User: My target is an AraC-type DNA-binding protein from Bacteroidota, possibly just one domain of it. The site spans its N-terminal loop, the following helix and a helical region further along the chain.

Target: MAIPQKIITRKDEITAKFFDLLERHFEEILSGKCDKMYKIKDFAALLFIHPTHFSNTIKLTTGYSPCHFAEERTMVEARKMLSETPLSIAEISYKLTFNEPTNFTKFFKSFEGVTPKQFRKKL

Starting minibinder, 88 residues: SYRRRVIIVAISMYIIAKWYSRGAPPRLRRYYERVFRAFERLVAAIDNEDLKDDSEVRRAFREFRRAFKRALKPFRSAETFMRHFSRV

Computed backbone of the complex, before any changes:
Amino acid sequence: MAIPQKIITRKDEITAKFFDLLERHFEEILSGKCDKMYKIKDFAALLFIHPTHFSNTIKLTTGYSPCHFAEERTMVEARKMLSETPLSIAEISYKLTFNEPTNFTKFFKSFEGVTPKQFRKKL
Amino acid sequence: SYRRRVIIVAISMYIIAKWYSRGAPPRLRRYYERVFRAFERLVAAIDNEDLKDDSEVRRAFREFRRAFKRALKPFRSAETFMRHFSRV
């Protein structure tokens, strides 16, 4: 780590640990080892802090809630699968732990401005 | 102090940039490398006890913010991050 350990604040430490947990969680999701997205309470439990303290810390250090970063990473993986694989929209949705393809489509459109099908067609 | 306010903000920005760099395609990697190098130069300026004022830190921080903005430009989040970190 390039940051000197003695100048890292507790808030920054929590934030870095959250990002590491989120990365590992996505590795498990993408490999099929996990079929459910962690909620705020799950991350907070792994960090041994109260969910409210966790959420407030991430907001203070980044300007966003923890959910935002999970959504951003989901979009990164969604765009990658749409552009690099022949997986159907339904297959992608289930790999990314959505219960229904329509929920994935709504989510993707809210971030990207177009549906997953439209995004792939433009490729 | 100014240096303390800067390093607190810069560490948060660095942590965010590291997060986004993990999934970056190869064509964007050089932008994140620029962020990391600018961060190192900023830390060096902050740690330099021979500096008689904050002008070098101020310049290094502007360069770091510029590199950060360029690296995150593809994401909608970039504008919010820049607003969040503008108050040093």

How do they fit together?

Expert: All structures and binding effects here are computed from a model's assessment of the interface, not measured. The binder's first helix runs from target Ile3 and Ile7 past Asp12 to Phe19 and Glu23. Its fourth helix lies against target Thr62, Tyr64 and Phe69.

User: Let's compare each candidate with the incumbent, the best design so far. If the binder substitution Phe85Tyr is made, does binding suffer?

Expert: Yes, predicted binding suffers, so Phe85 stays. This fourth-helix residue only grazes target Thr61 and Thr62, and with tyrosine the binder cannot be placed reliably. Such slight contacts don't explain the loss.

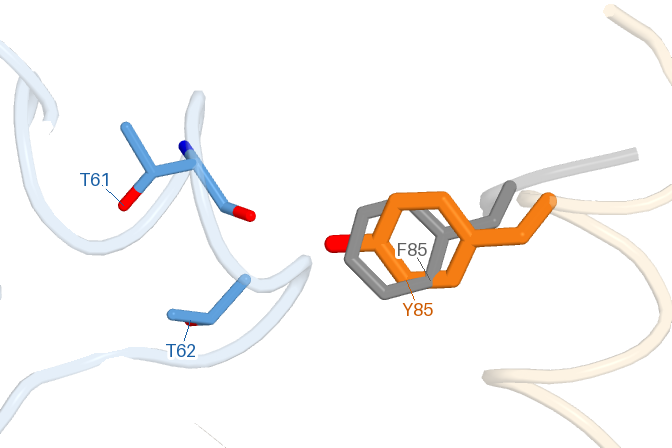
Phe85Tyr overlaid on the earlier pose near target Thr61 and Thr62, with the old side chain gray, the new one orange and target residues blue. Throughout, dashed lines are the polar contacts of just the one model drawn; the text goes by what most predictions agree on, which may be fewer bonds.

User: Does Ile11Val strengthen binding?

Expert: Yes, predicted binding strengthens greatly, making this the incumbent. In the first helix, isoleucine touches target Ile3, Ile7 and Asp12, while valine keeps Ile3 and Asp12. Being one carbon smaller may let the helix settle more comfortably.

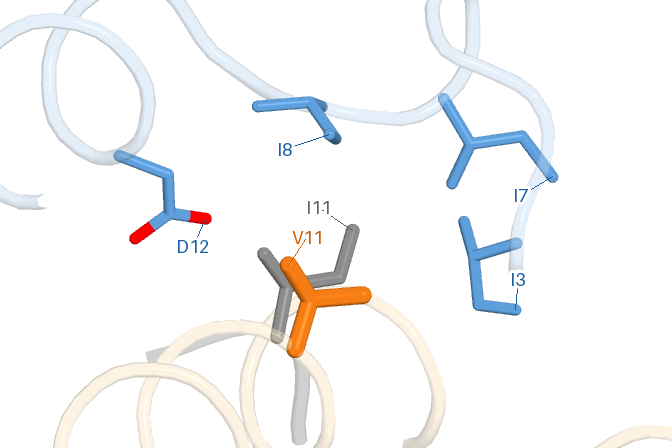
Ile11Val beside target Ile3, Ile7, Ile8 and Asp12.

User: Is Val11Trp worth synthesizing for tighter binding?

Expert: No, it is expected to bind far worse. Tryptophan keeps valine's partners and reaches target Ala16, but binder Ser12 and Tyr20 lose their hydrogen bonds to target Asp12 and Glu72. Although other contacts form, the bulky ring probably shifts the helix.

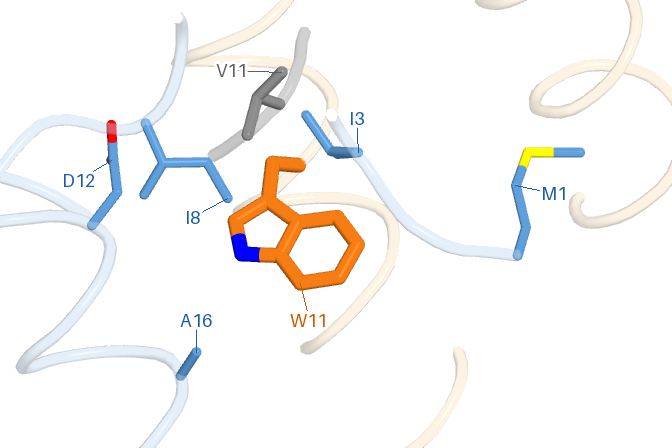
Val11Trp among target Met1, Ile3, Ile8, Asp12 and Ala16.

User: Is Val11Leu a stronger binder than the incumbent?

Expert: No, it is predicted to be far weaker. Valine's fit against target Ile3 and Asp12 gives way to an uncertain binding arrangement. Isoleucine, tryptophan and leucine all trail valine, suggesting that space here is tight.

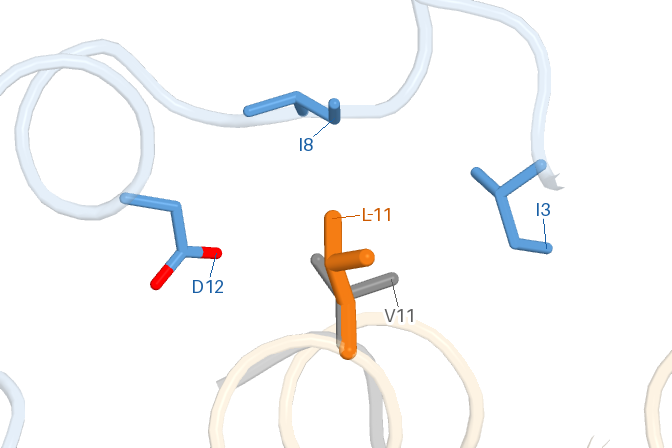
Val11Leu overlaid on the earlier pose, near target Ile3, Ile8 and Asp12.

User: What is your verdict on Arg22Gln: help, hindrance or neither?

Expert: A large hindrance, as modelled. Binder Arg22, late in the first helix, forms a salt bridge with target Asp20 and leans against Glu23. Neutral glutamine yields no dependable pose, plausibly because that charge pairing is gone.

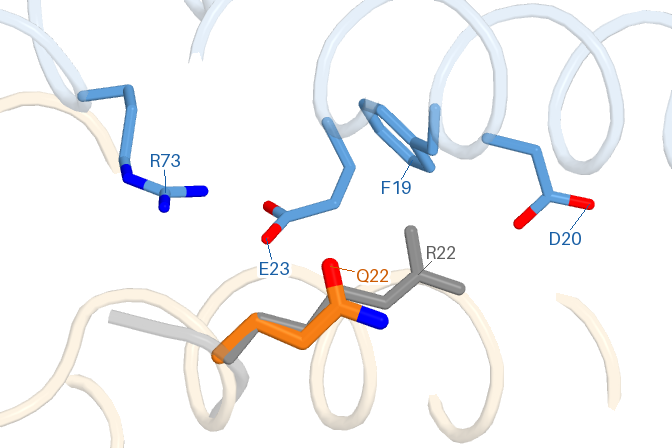
Arg22Gln overlaid on the earlier pose, near target Phe19, Asp20, Glu23 and Arg73.

User: Would binding suffer with Trp19Arg?

Expert: Yes, severely, the prediction says. Binder Trp19 nestles among target Phe19, Leu22, Glu23 and Arg73. With arginine the pose changes, pairing it with target Asp20 and Glu27 but placing it beside positively charged Arg24. Salt bridges apparently cannot replace the ring's packing.

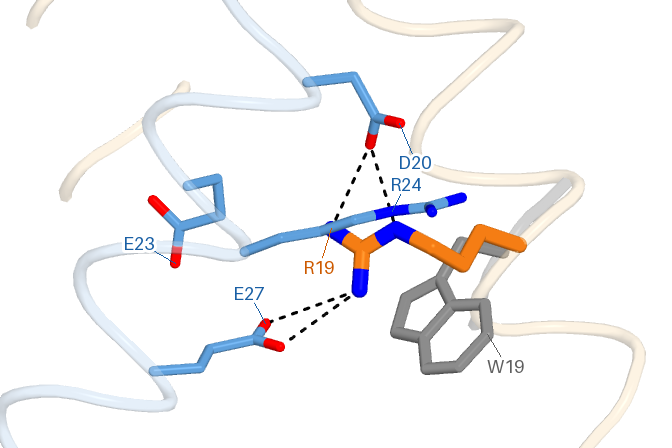
Trp19Arg with the old binder overlaid on the new pose, near target Asp20, Glu23, Arg24 and Glu27.

User: Does Ile7Ala make binding stronger?

Expert: Yes, computed binding improves, and this candidate becomes the incumbent. Alanine still touches target Ile7, while binder Ser12 gains a hydrogen bond to target Lys11, and binder Tyr14 gains one to the backbone of target Met1. Less bulk may let the first helix draw closer.

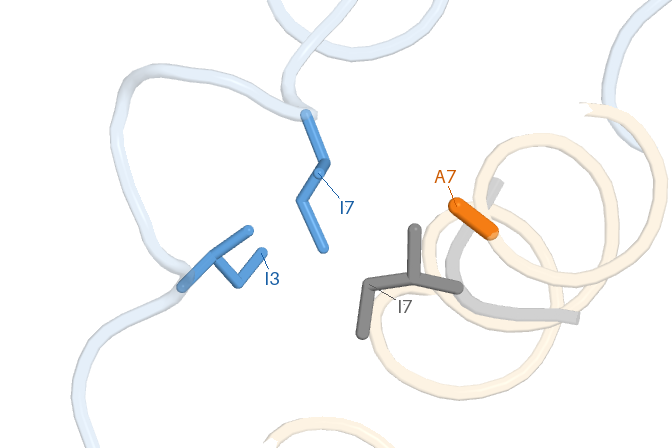
Ile7Ala beside target Ile3 and Ile7.

User: If I want tighter binding, should I make Trp19Val?

Expert: No, predicted binding is far worse. In the incumbent, the tryptophan also reaches target Phe69 and hydrogen-bonds to Glu23. Valine leaves the binder without a convincing placement, probably because it is too small to cover this patch.

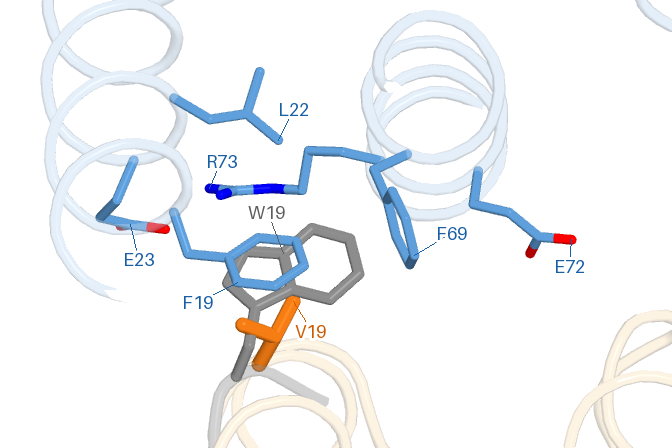
Trp19Val with target Phe19, Leu22, Glu23, Phe69 and Arg73.

User: Does the Tyr20Lys candidate bind more strongly than the incumbent?

Expert: No, it is modelled as weaker. Lysine forms a salt bridge with target Glu72, where the tyrosine rests, but binder Ser77 loses its hydrogen bonds to target His68 and Glu72. The new pairing seems to come at the fourth helix's expense.

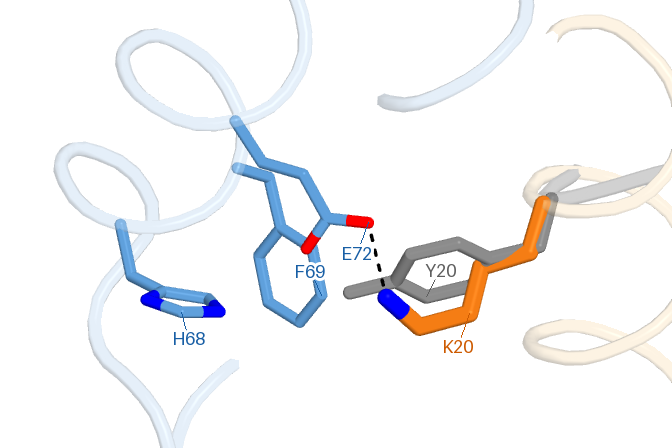
Tyr20Lys near target His68, Phe69 and Glu72.

User: Is Phe75Leu a help, a hindrance or neither?

Expert: Neither, really, in the prediction, so Phe75 stays. Neither side chain at this binder loop position holds a lasting target contact. Binder Ser12 and Trp19 lose some contacts, at no evident cost.

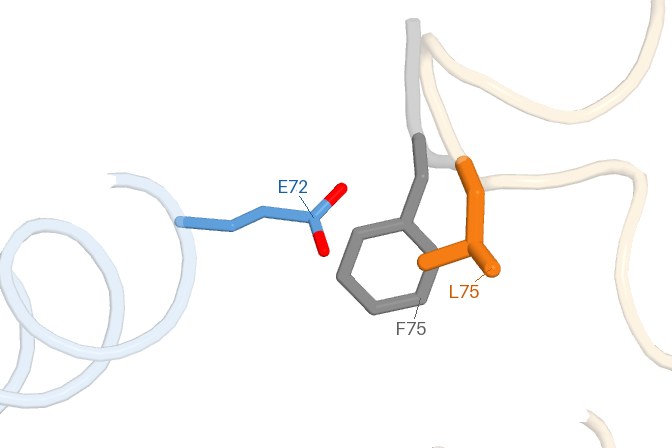
Phe75Leu with target Glu72.

User: If Phe81Leu is made, does binding suffer?

Expert: Yes, computed binding falls sharply. From the fourth helix, phenylalanine spans target Thr62, Tyr64 and Phe69, whereas leucine reaches only Tyr64. This aromatic patch appears to need the broad ring.

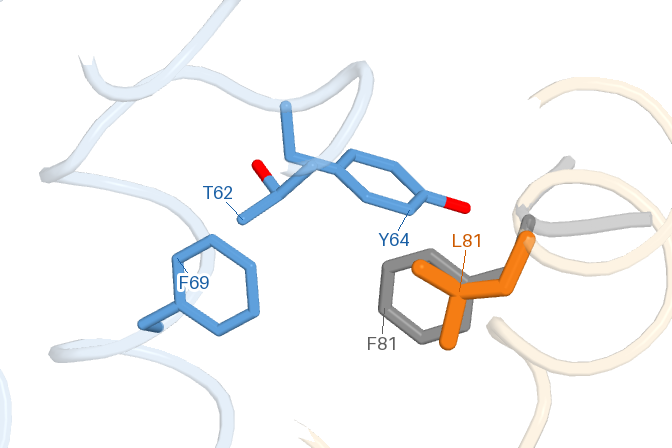
Phe81Leu beside target Thr62, Tyr64 and Phe69.

User: Does Trp19Tyr strengthen binding?

Expert: No, predicted binding stays about the same, and Trp19 is retained. Tyrosine still lies against target Phe19, Leu22 and Glu23, though it gives up Phe69, Arg73 and the hydrogen bond to Glu23. Set beside arginine and valine, this suggests that an aromatic ring is what counts.

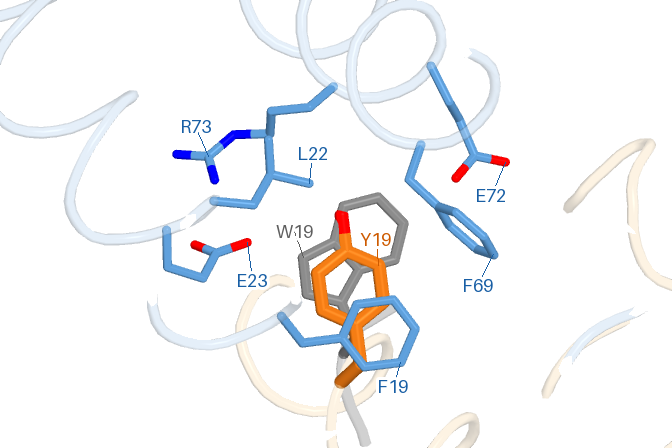
Trp19Tyr among target Phe19, Leu22, Glu23, Phe69 and Arg73.

User: Is Glu40Val worth making for better affinity?

Expert: Probably not, as modelled binding looks unchanged, so Glu40 stays. Valine turns the second helix's glancing touch on target Met1 into hydrophobic packing, but a chain end may be too mobile to offer much.

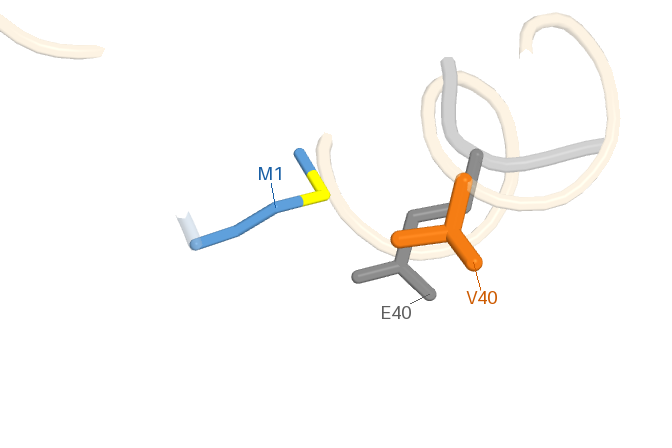
Glu40Val next to target Met1.

User: Is Ala7Leu a stronger binder than the incumbent?

Expert: No, it is expected to be much weaker. Leucine loses alanine's contact with target Ile7, and the hydrogen bonds to target Lys11 and Met1 disappear. As with isoleucine, bulk here seems to hinder a close approach.

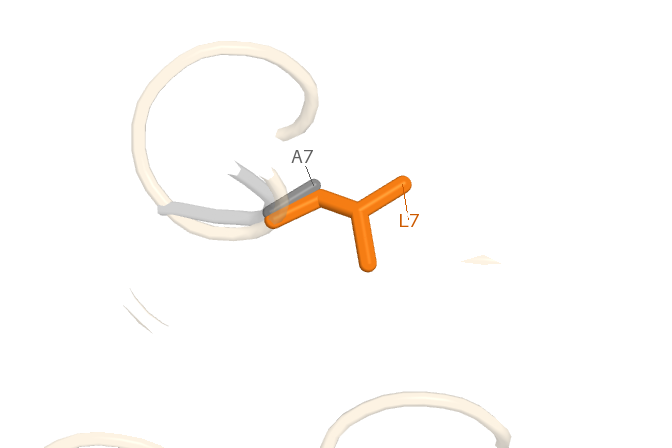
Ala7Leu with the old binder overlaid on the new pose and no target residue near enough to draw.

User: How do you judge Ile8Asp: help, hindrance or neither?

Expert: A predicted help, and it is carried forward. This first-helix isoleucine only brushes target Thr9, Lys11 and Asp12, while aspartate forms a salt bridge with Lys11. That attraction apparently outweighs repulsion from nearby target Asp12.

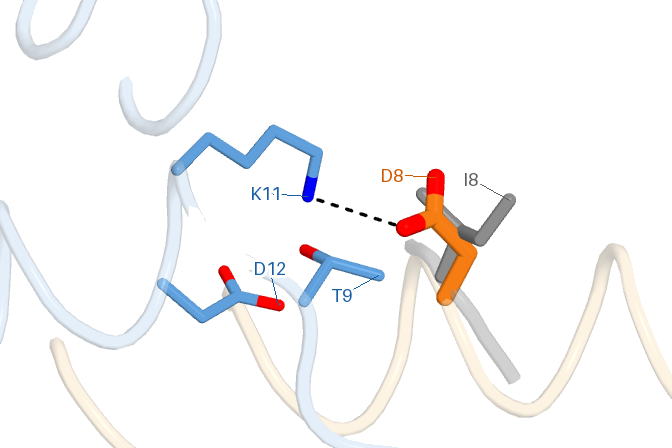
Ile8Asp beside target Thr9, Lys11 and Asp12.

User: Would Tyr20Asn hurt binding?

Expert: Yes, the predicted loss is large. Tyrosine here both rests against and hydrogen-bonds to target Glu72, which the shorter asparagine scarcely reaches. Binder Ser77 and His84 also lose hydrogen bonds, to target His68 and the Gly63 backbone respectively, so the ring may help position the fourth helix.

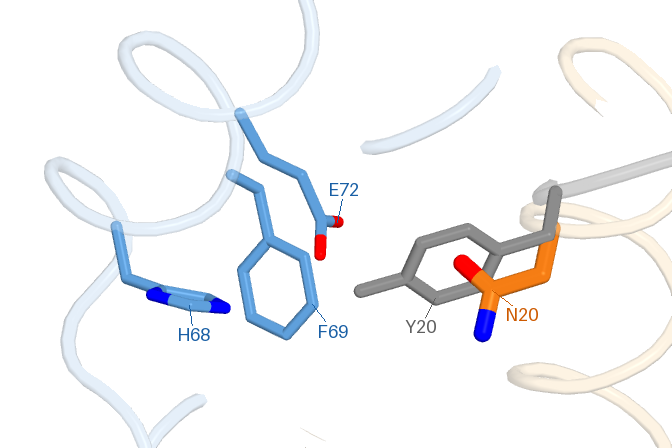
Tyr20Asn near target His68, Phe69 and Glu72.

User: Does Gly23Ile tighten binding?

Expert: Yes, modelled binding strengthens, and this candidate becomes the incumbent. Glycine makes no consistent target contact, whereas isoleucine reaches from the first helix to target Arg73 and Val76. It probably extends the nonpolar contact surface beside binder Trp19.

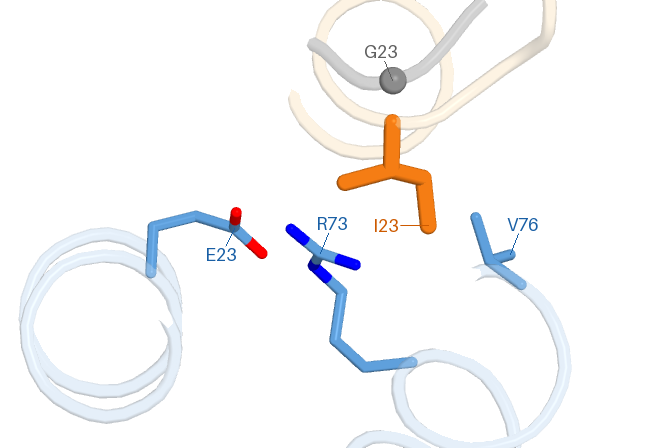
Gly23Ile with target Glu23, Arg73 and Val76.

User: Which design ranks best overall?

Expert: The one combining Ile7Ala, Ile8Asp, Ile11Val and Gly23Ile. It ranks far above the start, and its interface is confidently predicted.

Final sequence: SYRRRVADVAVSMYIIAKWYSRIAPPRLRRYYERVFRAFERLVAAIDNEDLKDDSEVRRAFREFRRAFKRALKPFRSAETFMRHFSRV

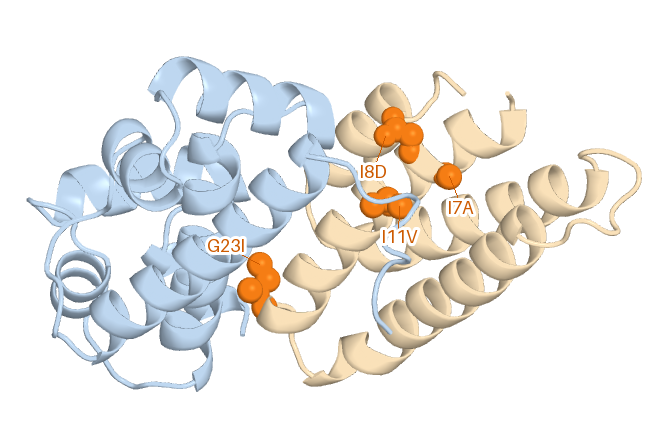
The whole final complex, with the target pale blue, the binder pale orange and side chains that differ from the start as orange spheres.

User: What does this target want from a binder?

Expert: The predictions favor small side chains facing the target's N-terminal loop, namely alanine at binder position 7 and valine at 11. They also favor complementary charges along the first helix, with binder Asp8 meeting target Lys11 and binder Arg22 meeting target Asp20.

Aromatic rings appear to carry the core. The preferred binder residues are tryptophan or tyrosine at 19 against target Phe19 and Leu22, tyrosine at 20 against target Glu72, and phenylalanine at 81 against target Tyr64 and Phe69. Isoleucine at binder position 23 extends the packing to target Val76, while the substitutions at binder positions 40 and 75 make little computed difference.

The predictions argue against bulk at binder positions 7 and 11, removing the rings at 19, 20 or 81, neutralizing 22, and tyrosine at 85. They favor a new salt bridge where it replaces a marginal contact, as at 8, but not where it displaces a well-seated ring, as at 19 and 20.